Scientist: The target is the nitrogen regulatory protein P-II, and the binder is a 90-residue helical miniprotein. What does the site look like? These are the starting sequences.
Target: MPAGHSENHQTTGNFPGPKEVSRTLYGAIDERGERESDMKIIMAIIKPFKLDEVRDALTTLGIQGLTVTEVKGYGRQKGHTEIYRGTEYAVTFLPKLKVEVAVATDMADKVVEAIGSAAKTGQIGDGKIFVYSIDQVVRIRTGEADAEAI
Starting binder: LLRLLRAAARELENAGDPSYANAYRIVREAFRRARGISDPADQAYSALRTIIRARIEEPGELSREDRAALRPLARRIYDLYERAVRRRNQ

Colleague: The site joins one face of a helix to neighbouring strands. The target's Pro48, Phe49 and Leu51 give it a greasy side, continued by Val68, Leu94, Pro95 and Leu97 on the strands. Beside that lie charges: acidic Asp52, Glu53 and Asp56 on the helix, acidic Glu70 and basic Lys72 on the strands. The binder covers this with its helices 3 and 4. Every effect reported here rests on how a structure prediction model scores the interface; the structures are computed too, and nothing is measured. Whether any design really binds is unknown.

Scientist: The starting design is the first baseline. The first candidate carries Arg53Lys in helix 3 and Arg75Tyr in helix 4. How does it do?

Colleague: It ranks worse, so the baseline stays. There, the binder's Arg53 pairs with the target's Glu70, and Arg75 lies against the target's Phe49. The candidate's interface isn't predicted confidently, so its new contacts can't be read. Lys53 keeps the positive charge while Tyr75 gives one up, which may matter, but the two edits aren't separated.

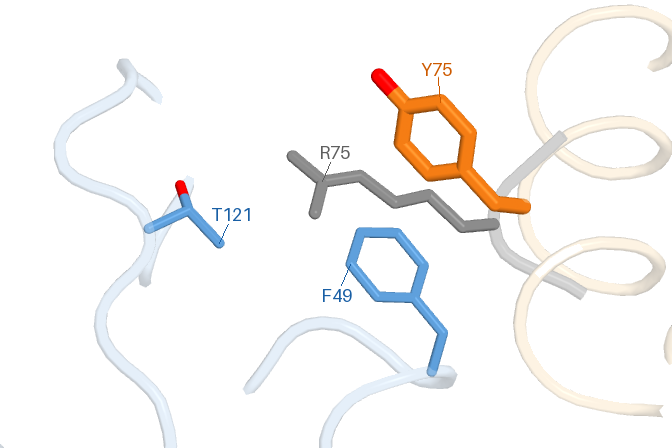
Close-up of Arg75Tyr, with the old side chain in gray, the new one in orange and the target's Phe49 and Thr121 in blue. Dashes in these pictures mark polar contacts in a single prediction; only those that persist from model to model count as bonds in the text.

Scientist: What about Arg75Phe together with Tyr78Asp, both in helix 4?

Colleague: This candidate also ranks worse, and the baseline holds. Tyr78 starts out against the target's Pro48, Phe49 and Pro95, with a hydrogen bond to Lys96. No reliable arrangement is predicted after the edits. A plausible reason is that Asp78 puts a small, charged group where a large aromatic ring met a greasy surface, though Arg75Phe may contribute.

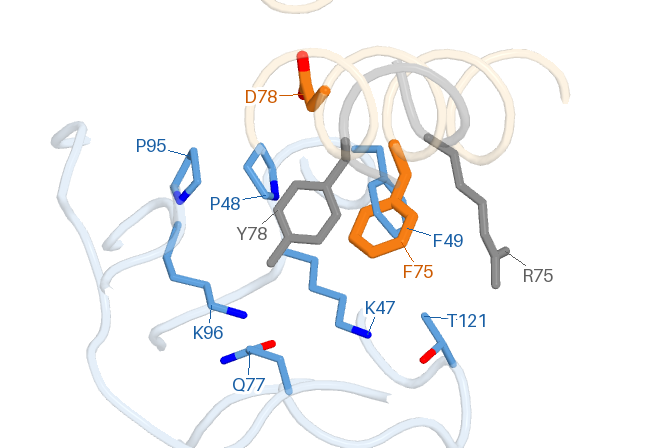
Close-up of Tyr78Asp and Arg75Phe, the variant laid onto the earlier design's pose, with the target's Lys47, Pro48, Phe49, Gln77, Pro95, Lys96 and Thr121.

Scientist: The next candidate pairs Ala9Leu in helix 1 with Arg75Lys. Where does it land?

Colleague: It ranks better and becomes the baseline. Position 9 has no steady contact with the target before or after. Lys75 rests on the target's Phe49 just as Arg75 did, and the binder's Val85 loses its packing on Thr92. Those contacts don't explain the gain, and neither edit can claim it alone.

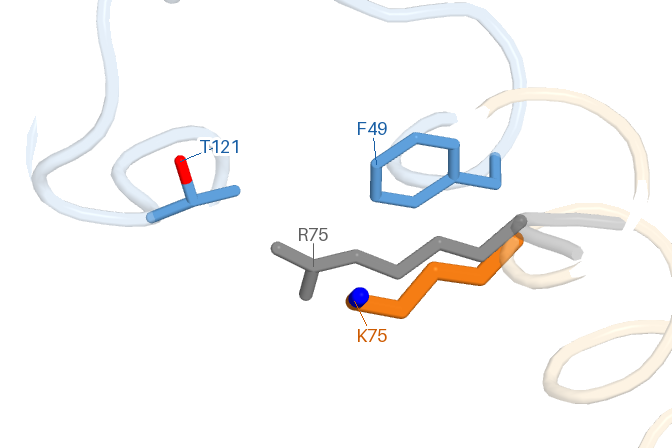
Close-up of Arg75Lys, with the target's Phe49 and Thr121.

Scientist: Now Lys75Thr and Glu82Asp, again both in helix 4?

Colleague: Worse than the baseline, so neither edit is kept. Lys75 had been covering the target's Phe49, and Glu82 the target's Leu94. The new interface is too uncertain to interpret. Both replacements are shorter, so they may reach those greasy residues less well.

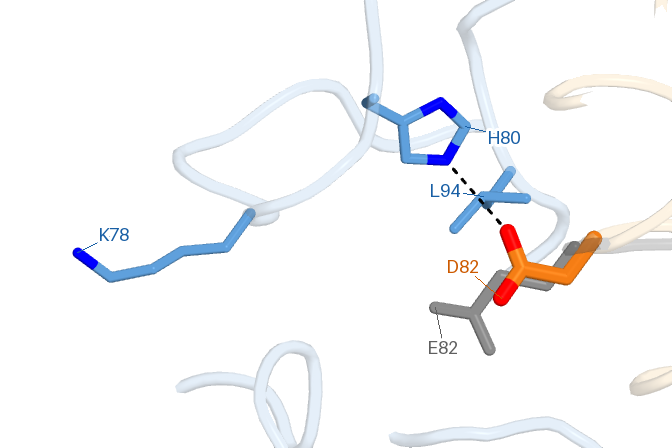
Close-up of Glu82Asp, with the target's Lys78, His80 and Leu94.

Scientist: And Lys75Pro with Tyr81Phe?

Colleague: That one ranks far worse; the baseline stands. Tyr81 packs on the target's Leu94 and Pro95, and its side chain hydrogen-bonds to the backbone of Phe93. The candidate has no dependable pose to compare. Proline in the middle of a helix tends to disrupt it, so Lys75Pro is the likelier culprit, but losing the tyrosine's hydroxyl could also cost something.

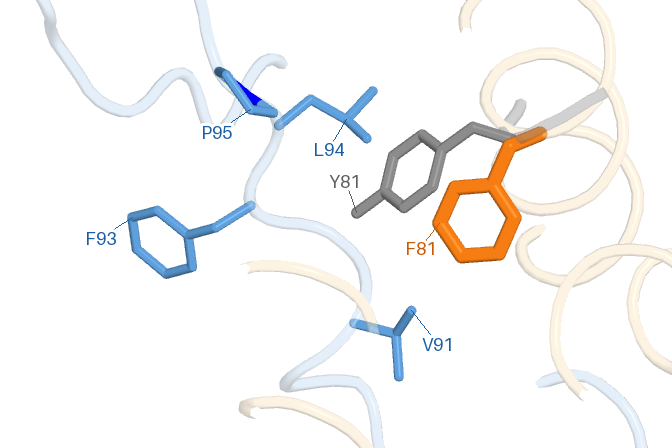
Close-up of Tyr81Phe, with the target's Val91, Phe93, Leu94 and Pro95.

Scientist: Three edits come next: Tyr45Phe and Ile56Val in helix 3, and Val85Asn in helix 4. What happens?

Colleague: The candidate ranks worse and is dropped. In the baseline, Tyr45 sits on the target's Lys72 and Pro95, Ile56 on Val68 and Leu97, and Val85 on Val91. What replaces those contacts isn't predicted with confidence. Val85Asn places a polar group beside a greasy residue, which may hurt, yet the three edits can't be told apart.

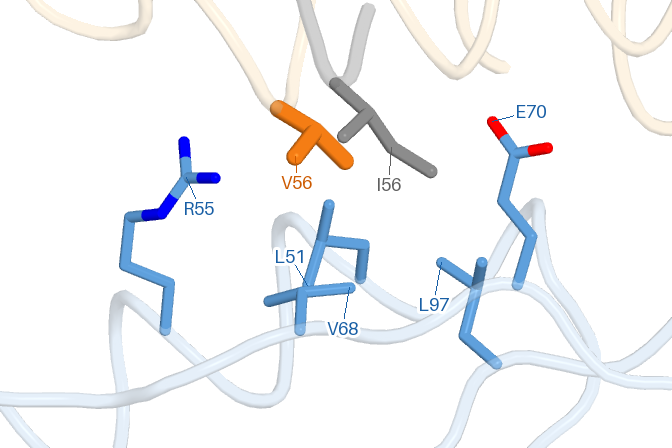
Close-up of Ile56Val, with the target's Leu51, Arg55, Val68, Glu70 and Leu97.

Scientist: How about Arg55Glu and Glu58Gln, both in helix 3?

Colleague: It ranks about level, so the baseline doesn't change. The binder's Arg55 gives up a salt bridge with the target's Asp52, and Glu55 only grazes Leu51, Asp52 and the target's own Arg55. Position 58 has no steady contact either way. Meanwhile the binder's Arg67 gains a salt bridge with Asp52, which may make up for the one lost. Val85 also returns to Thr92.

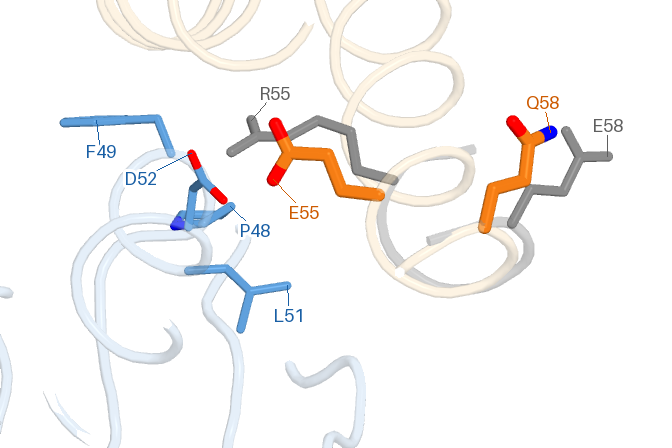
Close-up of Arg55Glu and Glu58Gln, with the target's Pro48, Phe49, Leu51 and Asp52.

Scientist: Next, Glu82Val and Asn89Ile, towards the end of helix 4?

Colleague: No real change in rank, and the baseline is kept. Val82 still packs on the target's Leu94, as Glu82 did. Asn89 had only faint contact with the target's Thr81, Glu82 and Thr92, whereas Ile89 settles on Ala90. The extra greasy contact brings no predicted benefit, perhaps because it is small.

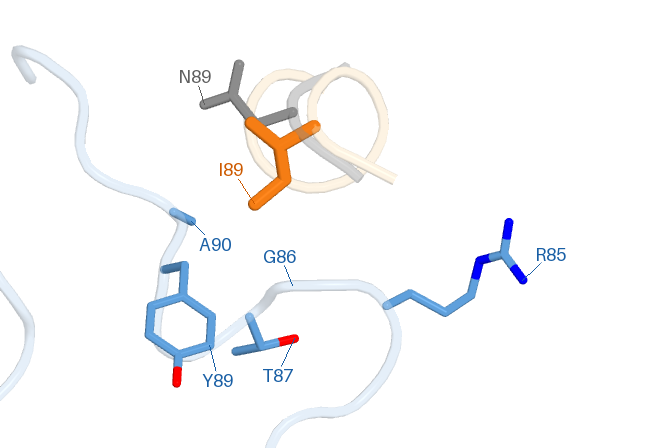
Close-up of Asn89Ile, the old binder laid onto the new pose, with the target's Arg85, Gly86, Thr87, Tyr89 and Ala90.

Scientist: Then Ile52Phe, Ile56Arg and Asn89Leu together?

Colleague: Far worse, and the baseline remains. Ile52 fills in against the target's Pro48 and Leu97, and Ile56 against Val68 and Leu97. The model offers no trustworthy interface once they change. Ile56Arg brings a charge into greasy surroundings, a likely problem, while Ile52Phe adds bulk close by. The share of each is unknown.

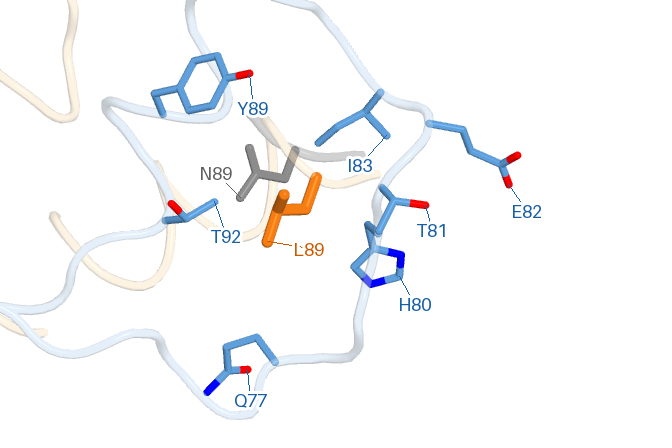
Close-up of Asn89Leu, with the target's Gln77, His80, Thr81, Glu82, Ile83, Tyr89 and Thr92.

Scientist: What do Arg49Lys in helix 3, and Ala74Gly and Val85Ala in helix 4, do?

Colleague: Together they rank about the same as the baseline, which stays in place. Arg49 had a salt bridge with the target's Glu70; Lys49 makes only slight contact there. Ala74 touched Phe49 lightly, and Gly74 doesn't steadily touch the target. Ala85 packs on Thr92 where Val85 had packed on Val91. These contacts look peripheral, which would fit the flat result.

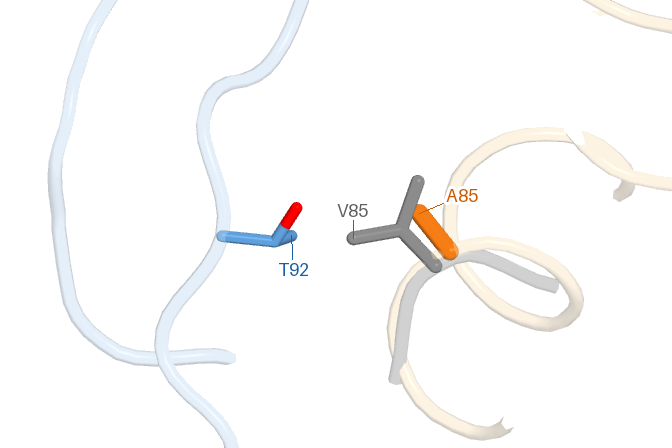
Close-up of Val85Ala, the old binder laid onto the new pose, with the target's Thr92.

Scientist: And Arg53Leu with Lys75Tyr?

Colleague: This pair ranks far worse, so the baseline is untouched. Arg53 both packs on the target's Glu70 and forms a salt bridge with it; Lys75 covers Phe49. The altered interface can't be read with confidence. Leu53 cannot pair with an acid, which offers one likely reason, but Lys75Tyr changes at the same time.

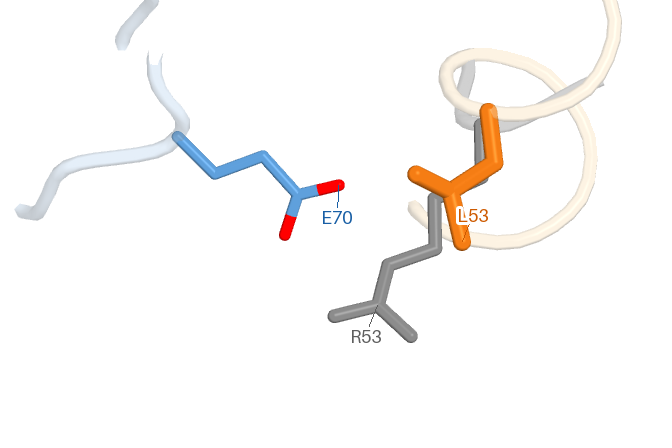
Close-up of Arg53Leu, with the target's Glu70.

Scientist: Now Phe31Tyr in helix 2, Arg55Gln in helix 3 and Glu82Met in helix 4?

Colleague: It ranks far better and becomes the new baseline. Position 31 has no steady contact with the target. The binder's Gln55 swaps a salt bridge with Asp52 for a hydrogen bond from its backbone to the target's Arg55. Met82 stays on Leu94, where an uncharged side chain plausibly suits a greasy neighbour better. Elsewhere, the binder's Arg67 gains a salt bridge with Asp52, and Arg71 gains one with Asp56 plus packing on Asp52. Some packing goes: Tyr45 on Lys72, Leu48 on Pro95, Arg53 on Glu70. The credit can't be divided among the edits.

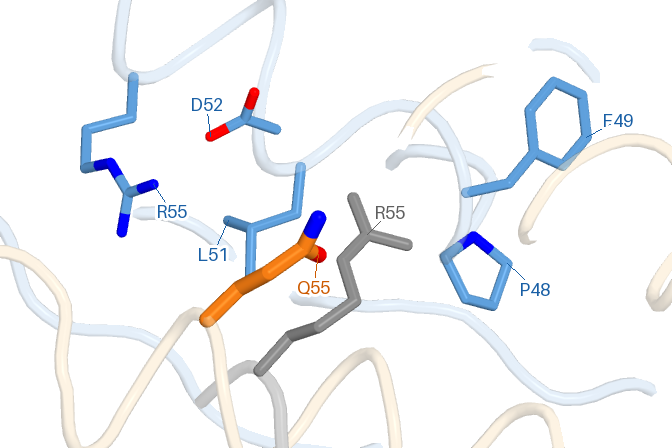
Close-up of Arg55Gln, with the target's Pro48, Phe49, Leu51, Asp52 and Arg55.

Scientist: On that baseline, what do Leu1Met, at the loose start of the chain, and Tyr81Phe do?

Colleague: They rank better, and both are carried forward. Residue 1 doesn't steadily touch the target in either version. Tyr81 packed only on the target's Pro95 in this baseline, while Phe81 reaches Leu94 as well. A purely greasy ring may suit those two residues, though the candidate doesn't test Tyr81Phe alone.

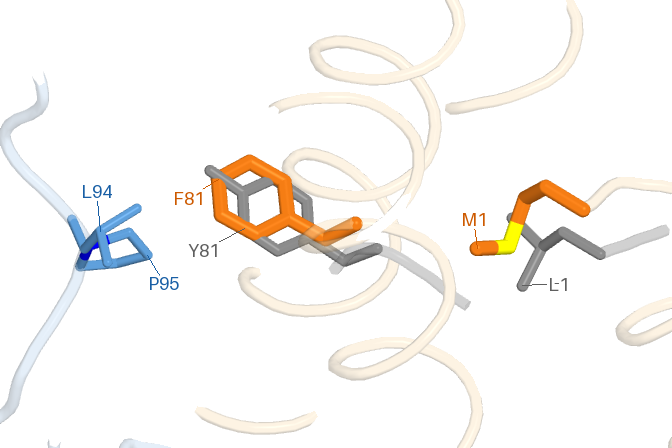
Close-up of Tyr81Phe and Leu1Met, with the target's Leu94 and Pro95.

Scientist: Next come Arg67Lys and another try at Ala74Gly, both in helix 4?

Colleague: Far worse; the baseline stays. Arg67 packs on the target's Asp52 and has salt bridges with Asp52 and Asp56, despite lying near the target's like-charged Arg55. Lys67 keeps the packing but loses both salt bridges, a likely cost. Gly74 also thins the contact with Phe49. Ala74Gly is part of a level result earlier, which points towards position 67, but that is on a different baseline.

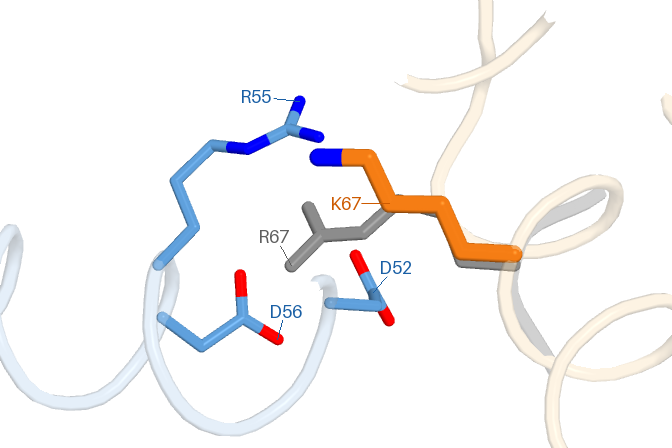
Close-up of Arg67Lys, with the target's Asp52, Arg55 and Asp56.

Scientist: What about Ser19Ile, in a loop, with Glu58Asp in helix 3?

Colleague: It ranks level with the baseline, which is kept. Neither position has a steady contact with the target before or after, so the edits leave the interface essentially alone. That fits a flat result.

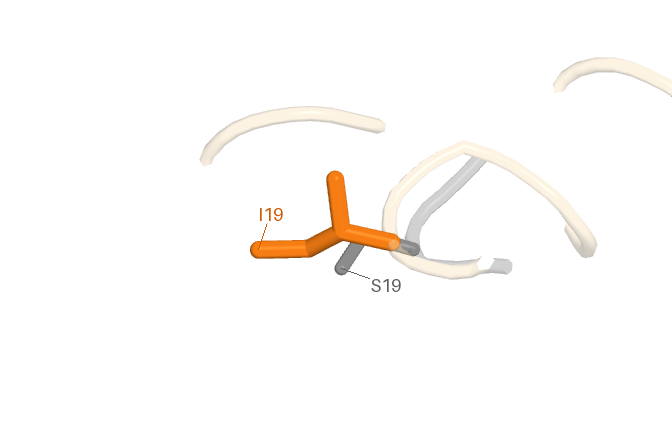
Close-up of Ser19Ile, with no target residue close enough to be drawn.

Scientist: And Ile56Val with Arg67Phe?

Colleague: The candidate ranks far worse and goes no further. Val56 retains the contacts of Ile56 with the target's Leu51 and Val68. Phe67 still packs on Asp52, but the salt bridges with Asp52 and Asp56 are gone, and Arg71 no longer packs on Asp52. Tyr45 regains Lys72. The likeliest reason is the lost positive charge at 67, beside two acids.

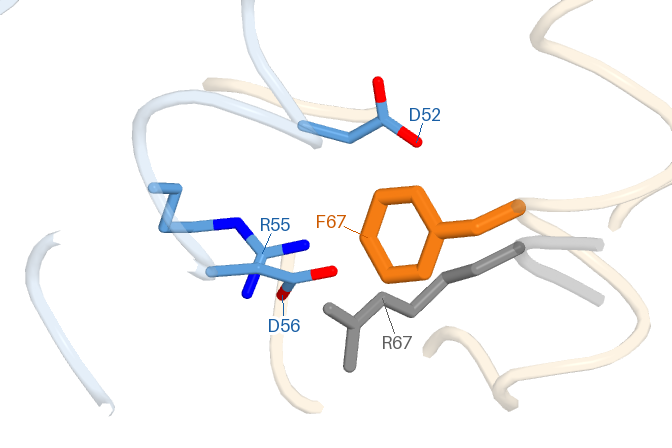
Close-up of Arg67Phe, with the target's Asp52, Arg55 and Asp56.

Scientist: Then Lys75Tyr and Phe81Tyr, the second restoring the original residue?

Colleague: Far worse again, with no change of baseline. Tyr75 does pack on the target's Phe49, as Lys75 does, so that contact alone doesn't account for the drop. Tyr81 keeps Pro95 but loses Leu94, which may be part of it. The rest is unexplained.

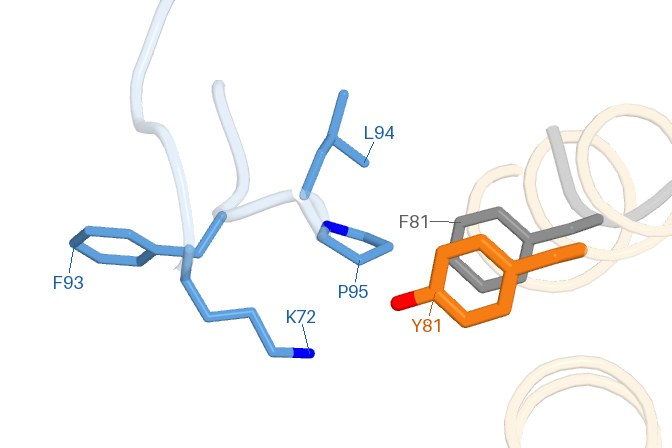
Close-up of Phe81Tyr, with the target's Lys72, Phe93, Leu94 and Pro95.

Scientist: How do Arg71Glu and Tyr78Leu fare in helix 4?

Colleague: They rank far worse, and the baseline holds. Arg71 packs on the target's Asp52 and Glu53 and has salt bridges with Asp52 and Asp56; Tyr78 covers Pro48 and Phe49. The resulting pose is too doubtful to read. Arg71Glu sets a negative charge among acids, where repulsion is expected, but the loss of Tyr78's ring may count too.

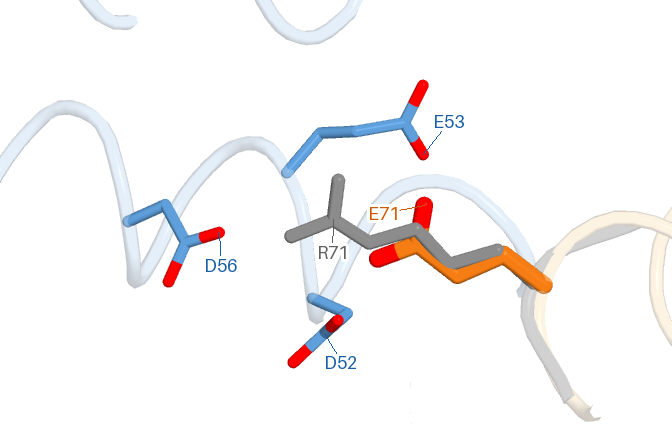
Close-up of Arg71Glu, the variant laid onto the earlier design's pose, with the target's Asp52, Glu53 and Asp56.

Scientist: And Tyr45Glu with Pro59Val, both in helix 3?

Colleague: This candidate ranks better and replaces the baseline. Tyr45 had packed on the target's Pro95; Glu45 instead forms a salt bridge with Lys72, a sensible match of opposite charges. Val59 stays packed on the target's Arg55, as Pro59 was. Arg49 loses its salt bridge with Glu70, so the gain isn't free, and the two edits remain unseparated.

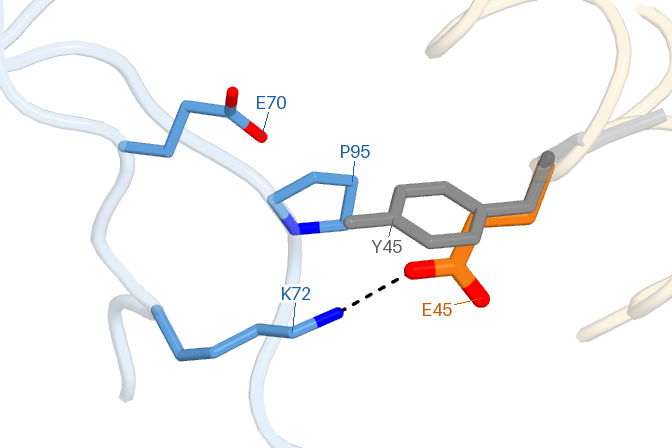
Close-up of Tyr45Glu, with the target's Glu70, Lys72 and Pro95.

Scientist: So which design is best overall?

Colleague: That last one. It ranks far better than the starting design, and its interface is predicted with confidence.
Final binder: MLRLLRAALRELENAGDPSYANAYRIVREAYRRARGISDPADQAESALRTIIRAQIEEVGELSREDRAALRPLAKRIYDLFMRAVRRRNQ

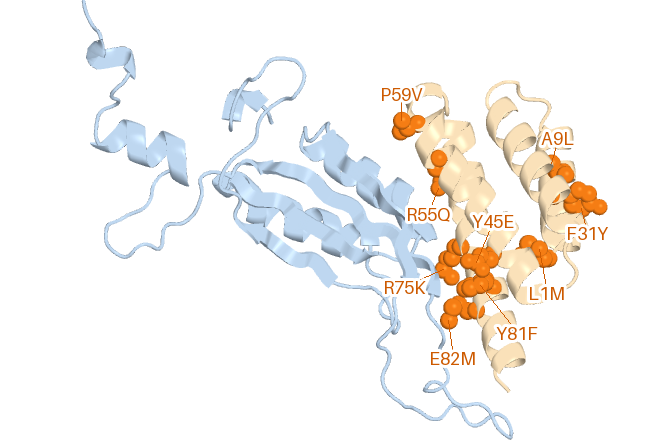
The whole final complex, with the target in pale blue, the binder in pale orange and the side chains that differ from the start as orange spheres.

Scientist: What does this target want from a binder?

Colleague: The predictions favor matching its two characters, greasy and charged. Against the target's acidic Asp52, Glu53 and Asp56, they favor arginine at binder positions 67 and 71. Both replacements at 67, lysine and phenylalanine, lose the salt bridges and sit in candidates that rank far worse. Arg53 suits Glu70, and Glu45 suits Lys72.

On the greasy side, keep Ile52 and Ile56 facing Pro48, Leu51, Val68 and Leu97; valine at 56 preserves the contacts in one pose. Keep Tyr78 over Pro48 and Phe49, since aspartate and leucine there both appear in losing candidates. Phe81 and Met82 suit Leu94, with Phe81 also covering Pro95.

Position 75, over Phe49, favors a long basic side chain, lysine in the best design. Tyrosine, phenylalanine, threonine and proline all appear there in candidates that rank lower, though always alongside another edit.

Avoid proline within the contacting helices, negative charge at 71 and charge in the greasy seam. Position 55 is more forgiving: glutamate is part of a level result and glutamine of a large gain. Edits at 49, 85 and 89 also appear in level results, so the edge of the interface seems to matter less. Since nearly every lesson comes from combined edits, single changes would be the way to test them.